Redesigning an antibody against a Tardiphaga DUF6894 protein

The antibody Fv studied here covers a surface made mostly of strands and loops on a DUF6894 domain-containing protein from an unclassified Tardiphaga. This surface mixes hydrophobic side chains with acidic ones. All structures come from modelling, and all effects on binding are predicted from them rather than measured.

Target sequence: MPLFYFHLVAARATVLDEDGIRLADREKALAYARDLMDELARSVKTTGSVIVVENDDDGEMFEVPPLGPSH

Starting antibody: VH: EVQLVESGGGLVQPGGSLRLSCEASEINIGLSLMNWVRQAPGKGLEWVSIILSPTLINYADSVKGRFTISRDNSKNTMYLQMNSLRAEDTAVYYCARTIMRNGKTFWGQGTLVTVSS VL: QSVLTQPPSVSAAPGQKVTISCSGSSSNSGGYRISWYQQLPGTAPKLLIYDNNKRPSGIPDRFSGSKSGTSATLGITGLQTGDEADYYCGTGDFNNLRLVFGGGTKLTVL

Predicted complex (target, then binder):
């Protein structure tokens, strides 16, 4: 199964994922990233931040934008 | 084999504009962390701009407000729009792809921009 | 943020070993991974080393990299006249969404 990294990225603050997680495909990685972003929105203010998912196989990345406001 | 091919360089007068292109093969440019890096004659490497997404873009201070990085995923091409050019912008401009996790970087062959009266 | 400092030049005879240093700012606990690039005269930079010490396919093992604390080192053994080039260290400073390069080191093979 591919290894995916989940980086938290903003213009002035980036946290690289050092470990990654093995998931079946891009669809599963996207779902995981959305759950992670939802969890971060509940516990820490993440203004302007996104999750960037990187596939270790080829270095391909895609941005997962923050979810819309929730309350 | 990954290839990055720059084009659009040339001679331009100070105050002029020029658009550079970087066409990629064997990678999807819309899924890649892409950079412009320049090198003035006899000088070292200078980072110019980076694009991760349409909303995550950064520029070197020396070019902010004058240069705009963009990409057209349907053509697998990245651009650098350079306005208000100065003599100091004279350089070979390289397109570069960087793997975010480990910093591995792939380089194009460069395109020369000369800003002179 | 990070400044990468390299000696402006180094030299050694064919067959010998040389090292090129790259010193960064001290207190980055995070993800600075050093890469090394070779630039032969009139050519584009070429990746020699990434992730501090890894060689991409096609780079011979006489090129090596290491990193200890704030300092990184490119080692070249069995020097050949074809190794005469400029060498740059670089890193992804992604806390500031940019790349940073050292000033370059000119290697002369006597």
């Amino acid at each position: 199964m591919p290894l995916f990294y989940f980086h938290l990225v903003a213009a002035r603050a980036t946290v690289l994922d050092e470990d990654g997680i093995r998931l079946a495909d891009r669809e599963k990685a996207l779902a995981y990233a959305r759950d992670l972003m939802d969890e971060l929105a509940r516990s820490v203010k993440t203004t302007g931040s996104v999750i960037v998912v990187e596939n270790d196989d080829d270095g391909e990345m895609f941005e997962v934008p923050p979810l819309g406001p929730s309350h | 084999e990954v290839q990055l091919v720059e084009s659009g360089g040339g001679l331009v007068q100070p105050g002029g504009s020029l658009r550079l292109s970087c066409e990629a093969s064997e990678i999807n440019i819309g899924l890649s962390l892409m950079n412009w890096v320049r090198q003035a004659p006899g000088k070292g490497l200078e980072w110019v701009s980076i694009i991760l997404s349409p909303t995550l873009i950064n520029y070197a201070d020396s070019v902010k407000g004058r240069f705009t990085i963009s990409r057209d995923n349907s053509k697998n091409t990245m651009y650098l729009q350079m306005n208000s050019l100065r003599a100091e912008d004279t350089a070979v401009y390289y397109c570069a792809r960087t793997i975010m996790r480990n910093g591995k970087t792939f380089w194009g062959q460069g395109t020369l921009v000369t800003v002179s009266s | 943020q990070s400044v990468l400092t390299q000696p402006p030049s180094v030299s050694a005879a064919p067959g010998q070993k040389v090292t090129i240093s790259c010193s960064g700012s001290s207190s980055n606990s995070g993800g600075y991974r050093i890469s090394w690039y070779q630039q032969l005269p009139g050519t584009a930079p070429k990746l020699l080393i990434y992730d501090n010490n890894k060689r991409p396919s096609g780079i011979p093992d006489r090129f090596s990299g290491s990193k200890s604390g704030t300092s990184a080192t490119l080692g070249i053994t069995g020097l050949q006249t074809g190794d005469e080039a400029d060498y740059y260290c670089g890193t992804g400073d992604f806390n500031n969404l940019r790349l940073v390069f050292g000033g370059g080191t000119k290697l002369t093979v006597l």

Residues are numbered sequentially along each chain, and heavy-chain and light-chain residues belong to the antibody. Each trial is compared with the baseline, the best design up to that point.

Problem 1. What do heavy-chain G30→L and L31→N do together in CDR-H1?

Solution. The pair is predicted to be neutral and is not kept. Position 30 has no stable target contact either way. N31 loses leucine's packing against target M61 but still touches E60 and keeps the backbone hydrogen bond to M61, which needs no particular side chain.

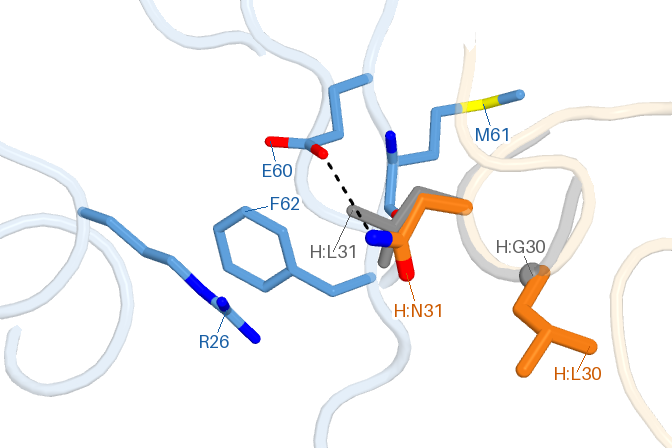
Heavy-chain G30→L and L31→N with target E60, M61 and F62, showing old side chains in gray, new ones in orange and target residues in blue. Dashes in these pictures mark polar contacts in a single prediction; some don't hold up in repeat predictions, and the text doesn't count them.

Problem 2. How does light-chain F94→H in CDR-L3 fare?

Solution. Predicted affinity is about the same, so F94 stays. Histidine's ring rests against target T14 and L16 as phenylalanine's does, and the backbone hydrogen bond to T14 persists.

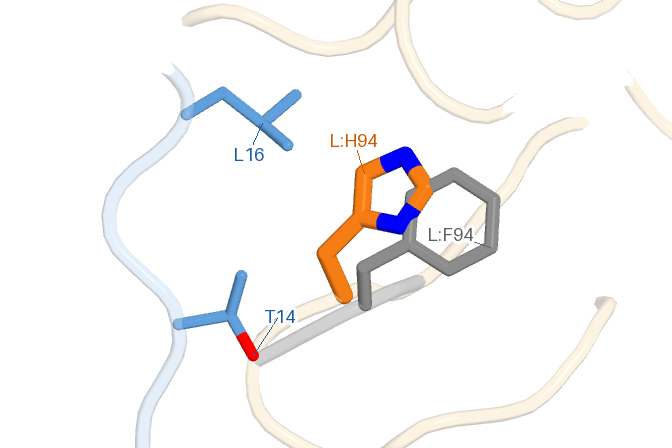
Light-chain F94→H beside target T14 and L16.

Problem 3. What follows from heavy-chain S53→L in CDR-H2?

Solution. It is predicted to be harmless, but the baseline stands. Serine packs against target E63 and hydrogen-bonds to it, whereas leucine only grazes M61, F62 and E63. That hydrogen bond seems dispensable here.

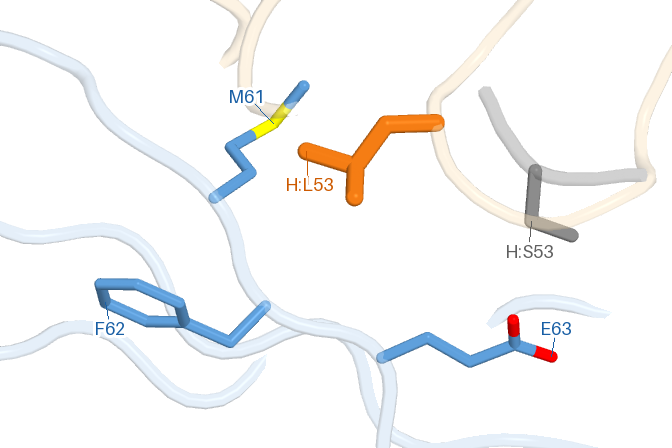
Heavy-chain S53→L with target M61, F62 and E63.

Problem 4. What is the effect of light-chain R33→N in CDR-L1?

Solution. The modelled interaction hardly changes in strength, and R33 remains. The salt bridge to target E18 disappears, as does the packing of heavy-chain I99 against target G59. The contacts do not explain why these losses cost so little.

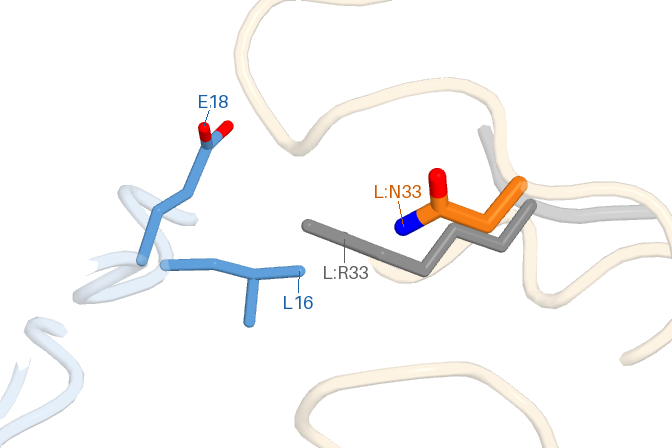
Light-chain R33→N near target L16 and E18.

Problem 5. How does heavy-chain I99→V in CDR-H3 compare with the baseline?

Solution. This substitution is predicted to be neutral and is not adopted. Valine is one carbon smaller but still reaches target G59.

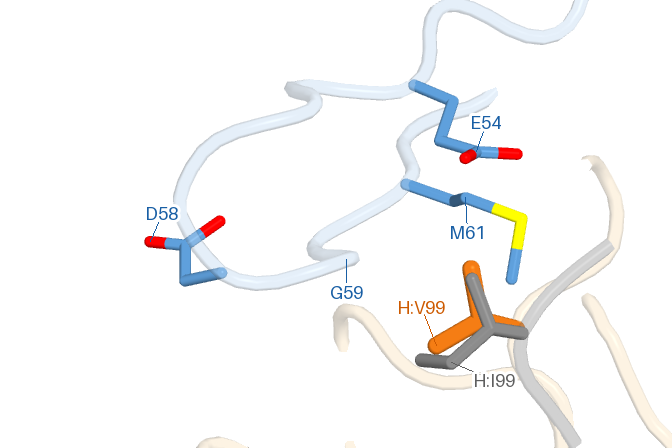
Heavy-chain I99→V with target E54, D58, G59 and M61.

Problem 6. What happens with heavy-chain R101→A in CDR-H3?

Solution. Predicted affinity decreases, so R101 stays. Arginine lies against target Y5, hydrogen-bonds to the backbone of E18 and uses its own backbone to bond to E54. The alanine variant cannot be placed reliably on the target, so which contacts survive is unknown.

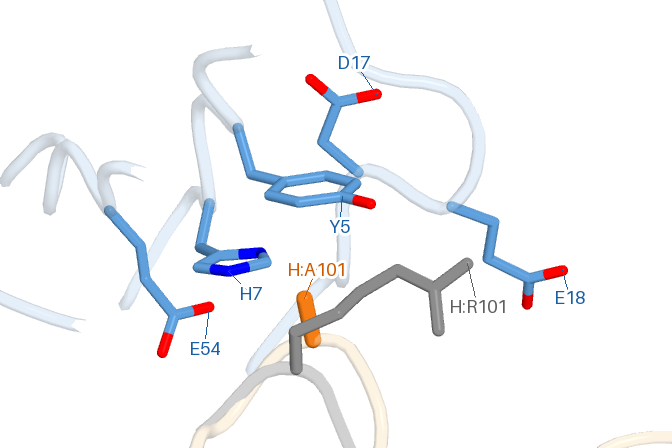
Heavy-chain R101→A with target Y5, E18 and E54.

Problem 7. And what of heavy-chain R101→S?

Solution. The antibody is predicted to bind far more weakly, and the baseline holds. Again the modelled placement is uncertain. Serine, like alanine, is probably too short to replace arginine's contacts, though that does not explain why it fares worse.

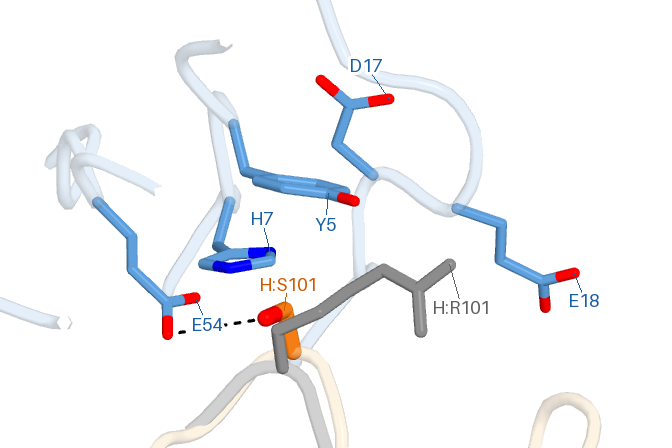
Heavy-chain R101→S with target Y5, E18 and E54.

Problem 8. What comes of combining heavy-chain L31→F in CDR-H1 with R97→Q in CDR-H3?

Solution. The modelled interaction gets weaker, and neither is kept. F31 retains leucine's contacts and adds target F62. Q97, however, only brushes target D58 and G59, losing arginine's hydrogen bonds to their backbones, and heavy-chain I99 stops packing against G59. Those losses are a plausible cause, but this trial cannot separate the substitutions.

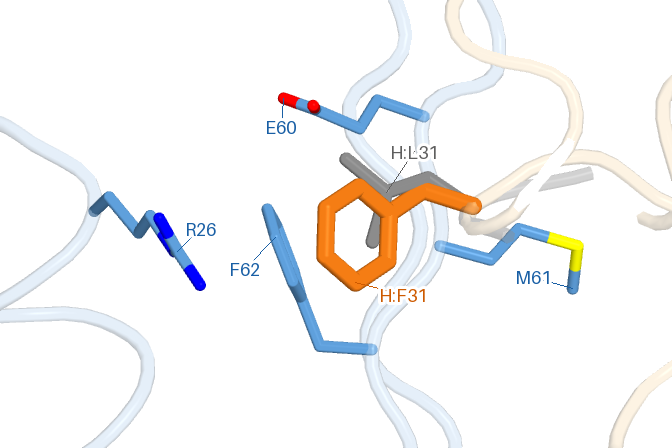
Heavy-chain L31→F beside target E60, M61 and F62.

Problem 9. How do heavy-chain S32→L in CDR-H1 and light-chain F94→M fare together?

Solution. They are predicted to be strongly deleterious and are discarded. In the baseline, S32 lightly touches target M61, while F94 lies against T14 and L16. The variant has no trustworthy placement, so its contacts offer no explanation, and neither substitution can be blamed alone.

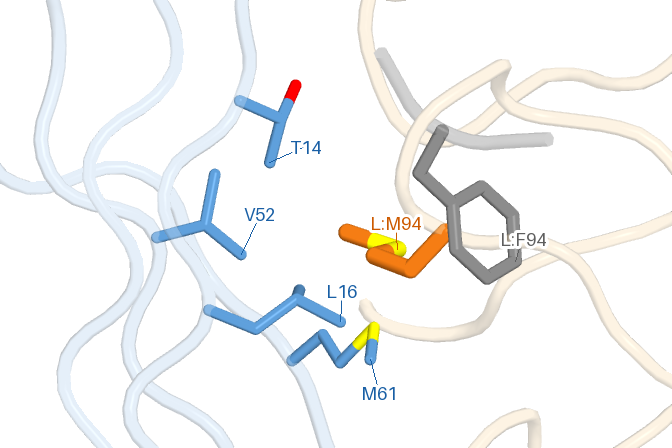
Light-chain F94→M with target T14, L16, V52 and M61.

Problem 10. What does heavy-chain L31→H do?

Solution. Predicted affinity increases, and H31 enters the baseline. Histidine keeps the contact with target E60 and the backbone pairing with M61, shifts its packing from M61 to F62, and adds a hydrogen bond to M61's backbone. A ring that can both pack and hydrogen-bond may suit this strand. Elsewhere, the backbone of heavy-chain M100 bonds to target E54 and light-chain N95 meets target A13, while heavy-chain I99 loses target G59.

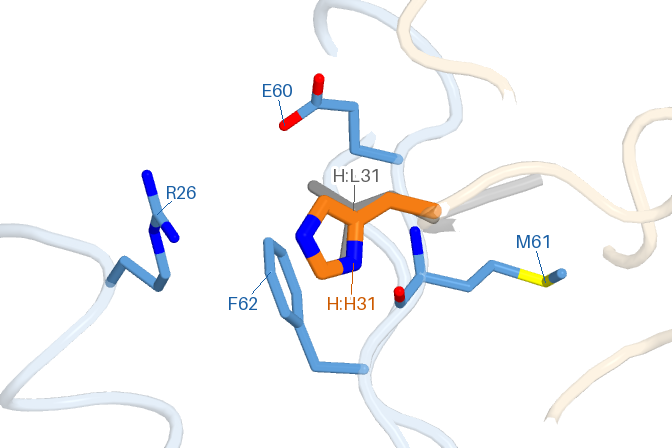
Heavy-chain L31→H beside target E60, M61 and F62.

Problem 11. What is the effect of heavy-chain T55→S in CDR-H2?

Solution. It is predicted to be neutral, leaving the baseline unchanged. Both side chains offer a hydroxyl to target E63, so threonine's methyl group appears unnecessary. Heavy-chain I99 regains its contact with target G59.

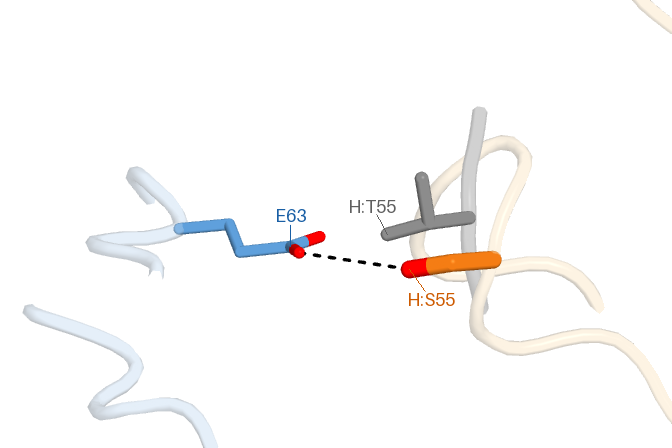
Heavy-chain T55→S next to target E63.

Problem 12. What if heavy-chain T55→S comes with light-chain F94→W?

Solution. The antibody is predicted to bind more tightly, and both substitutions are carried forward. S55 keeps the hydrogen bond to target E63. W94 keeps the backbone bond to target T14 and covers both T14 and L16, where this baseline's F94 covers only T14.

Heavy-chain L56 also gains packing against target V50 and E63, and heavy-chain I99 against G59, while heavy-chain M100 loses its bond to E54. Since T55→S alone changes little, the larger ring is the likelier contributor, although the two may cooperate.

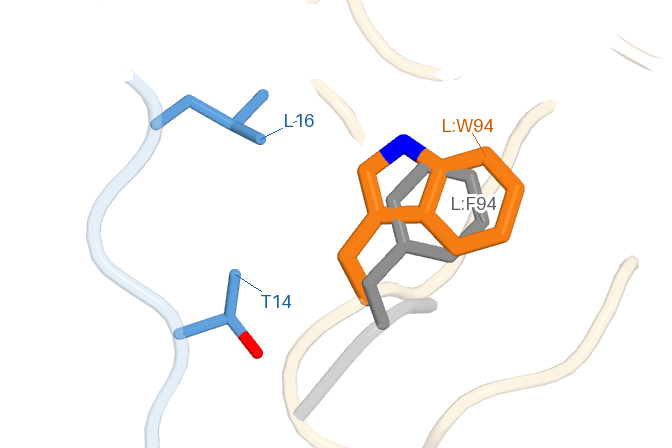
Light-chain F94→W beside target T14 and L16.

Problem 13. How does heavy-chain R97→M fare?

Solution. It is predicted to be harmful, so R97 stays. Methionine's side chain cannot donate hydrogen bonds to the backbone of target D58 and G59, and it finds no lasting contact. Heavy-chain L56 also loses target V50, though heavy-chain H31 gains a bond to M61's backbone. Together with trial 8, this suggests that arginine's bonds to this turn matter.

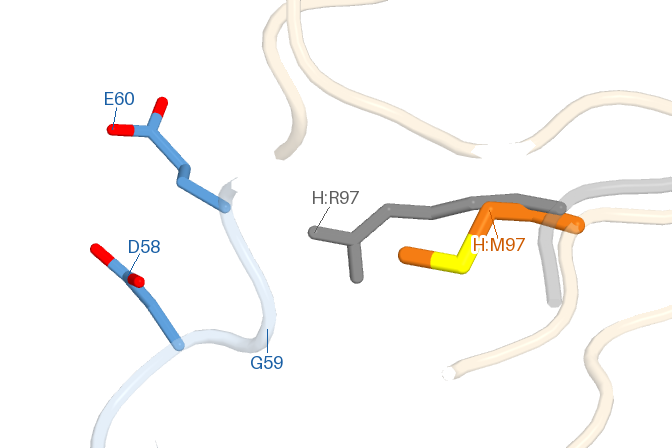
Heavy-chain R97→M with target D58, G59 and E60.

Problem 14. What follows from heavy-chain I99→Q?

Solution. The modelled interaction gets stronger, and Q99 joins the baseline. Glutamine packs against target G59 just as isoleucine does, and neighbouring heavy-chain M100 recovers its backbone bond to target E54. An amide may suit these acidic surroundings better than isoleucine or valine, but Q99's own contacts do not explain the gain.

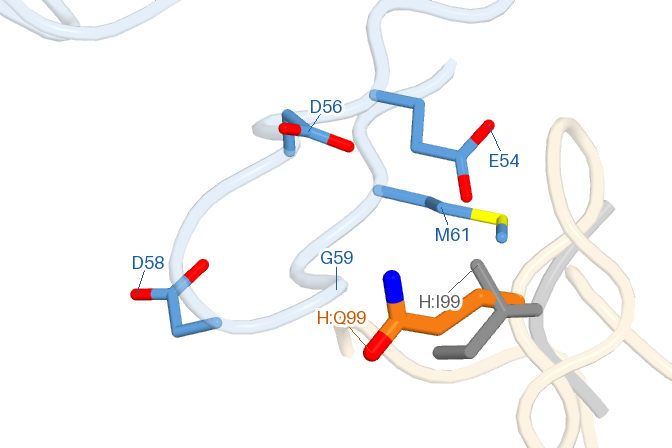
Heavy-chain I99→Q with target E54, D56, D58 and G59.

Problem 15. What does heavy-chain R101→A do in this baseline?

Solution. Predicted affinity decreases again, and arginine is retained. Alanine still touches target Y5 and keeps the backbone bond to E54, but the packing, hydrogen bond and salt bridge with E18 all vanish. Heavy-chain S53 and L56 also lose packing against target E63 and V50, respectively. Arginine's reach and charge are probably what alanine lacks.

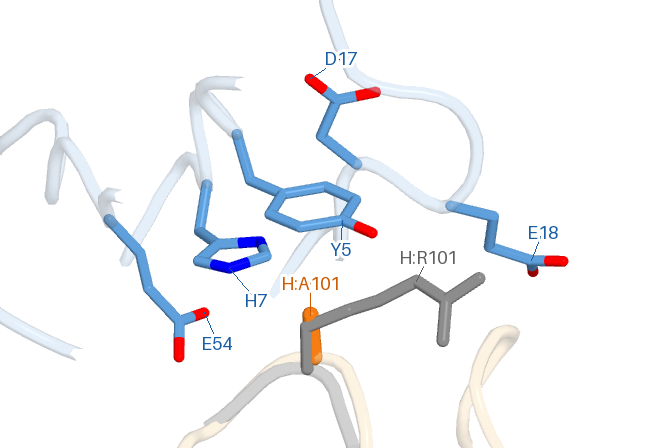
Heavy-chain R101→A with target Y5, H7, E18 and E54.

Problem 16. What comes of light-chain Y32→W in CDR-L1 together with N95→L in CDR-L3?

Solution. The pair is predicted to be deleterious and is not kept. Neither aromatic residue at position 32 engages the target consistently. N95 packs against target A13 and hydrogen-bonds to T14's backbone, whereas leucine only skims R12, A13 and T14. Heavy-chain S53 and L56 again lose packing against target E63 and V50. Loss of the amide may be responsible, but it is not tested alone.

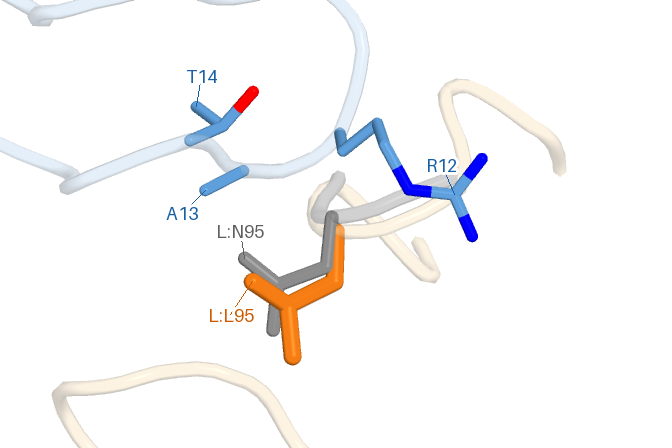
Light-chain N95→L beside target R12, A13 and T14.

The best design overall comes from trial 14 and carries heavy-chain L31→H, T55→S and I99→Q with light-chain F94→W. It is predicted to bind far more tightly than the starting antibody, and its interface is modelled with confidence.

Final antibody: VH: EVQLVESGGGLVQPGGSLRLSCEASEINIGHSLMNWVRQAPGKGLEWVSIILSPSLINYADSVKGRFTISRDNSKNTMYLQMNSLRAEDTAVYYCARTQMRNGKTFWGQGTLVTVSS VL: QSVLTQPPSVSAAPGQKVTISCSGSSSNSGGYRISWYQQLPGTAPKLLIYDNNKRPSGIPDRFSGSKSGTSATLGITGLQTGDEADYYCGTGDWNNLRLVFGGGTKLTVL

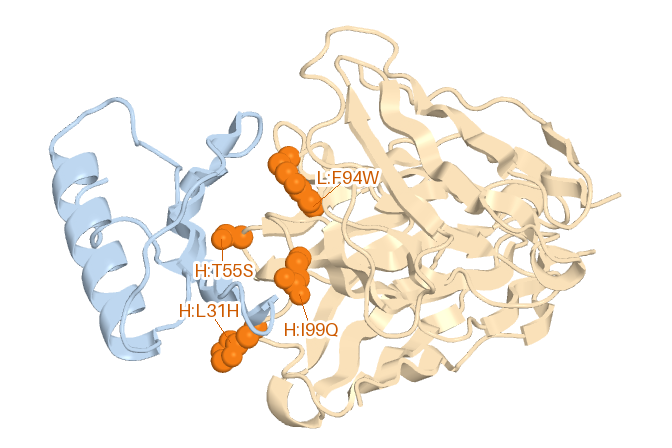
The final complex, with the target in pale blue, the antibody in pale orange and side chains that differ from the start as orange spheres.

Against this target, the predictions favor arginines at heavy-chain 97 and 101, the first bonding to the backbone of target D58 and G59, the second reaching Y5 and E18. They favor histidine at heavy-chain 31, along the target strand from E60 to F62, and glutamine at heavy-chain 99. With less certainty, they favor a large aromatic ring at light-chain 94, over target T14 and L16, and a hydrogen-bonding side chain at light-chain 95. Heavy-chain L33, L52, L56 and M100 supply hydrophobic packing across target M61, V52, V50 and L16, though no trial varies them.

Heavy-chain 30, 53 and 55 and light-chain 33 tolerate the substitutions tried, so not every hydrogen bond or salt bridge appears essential. The predictions argue against shortening heavy-chain R101, removing the hydrogen-bond donors of heavy-chain R97, and making the paired changes that replace the ring at light-chain 94 or the amide at light-chain 95.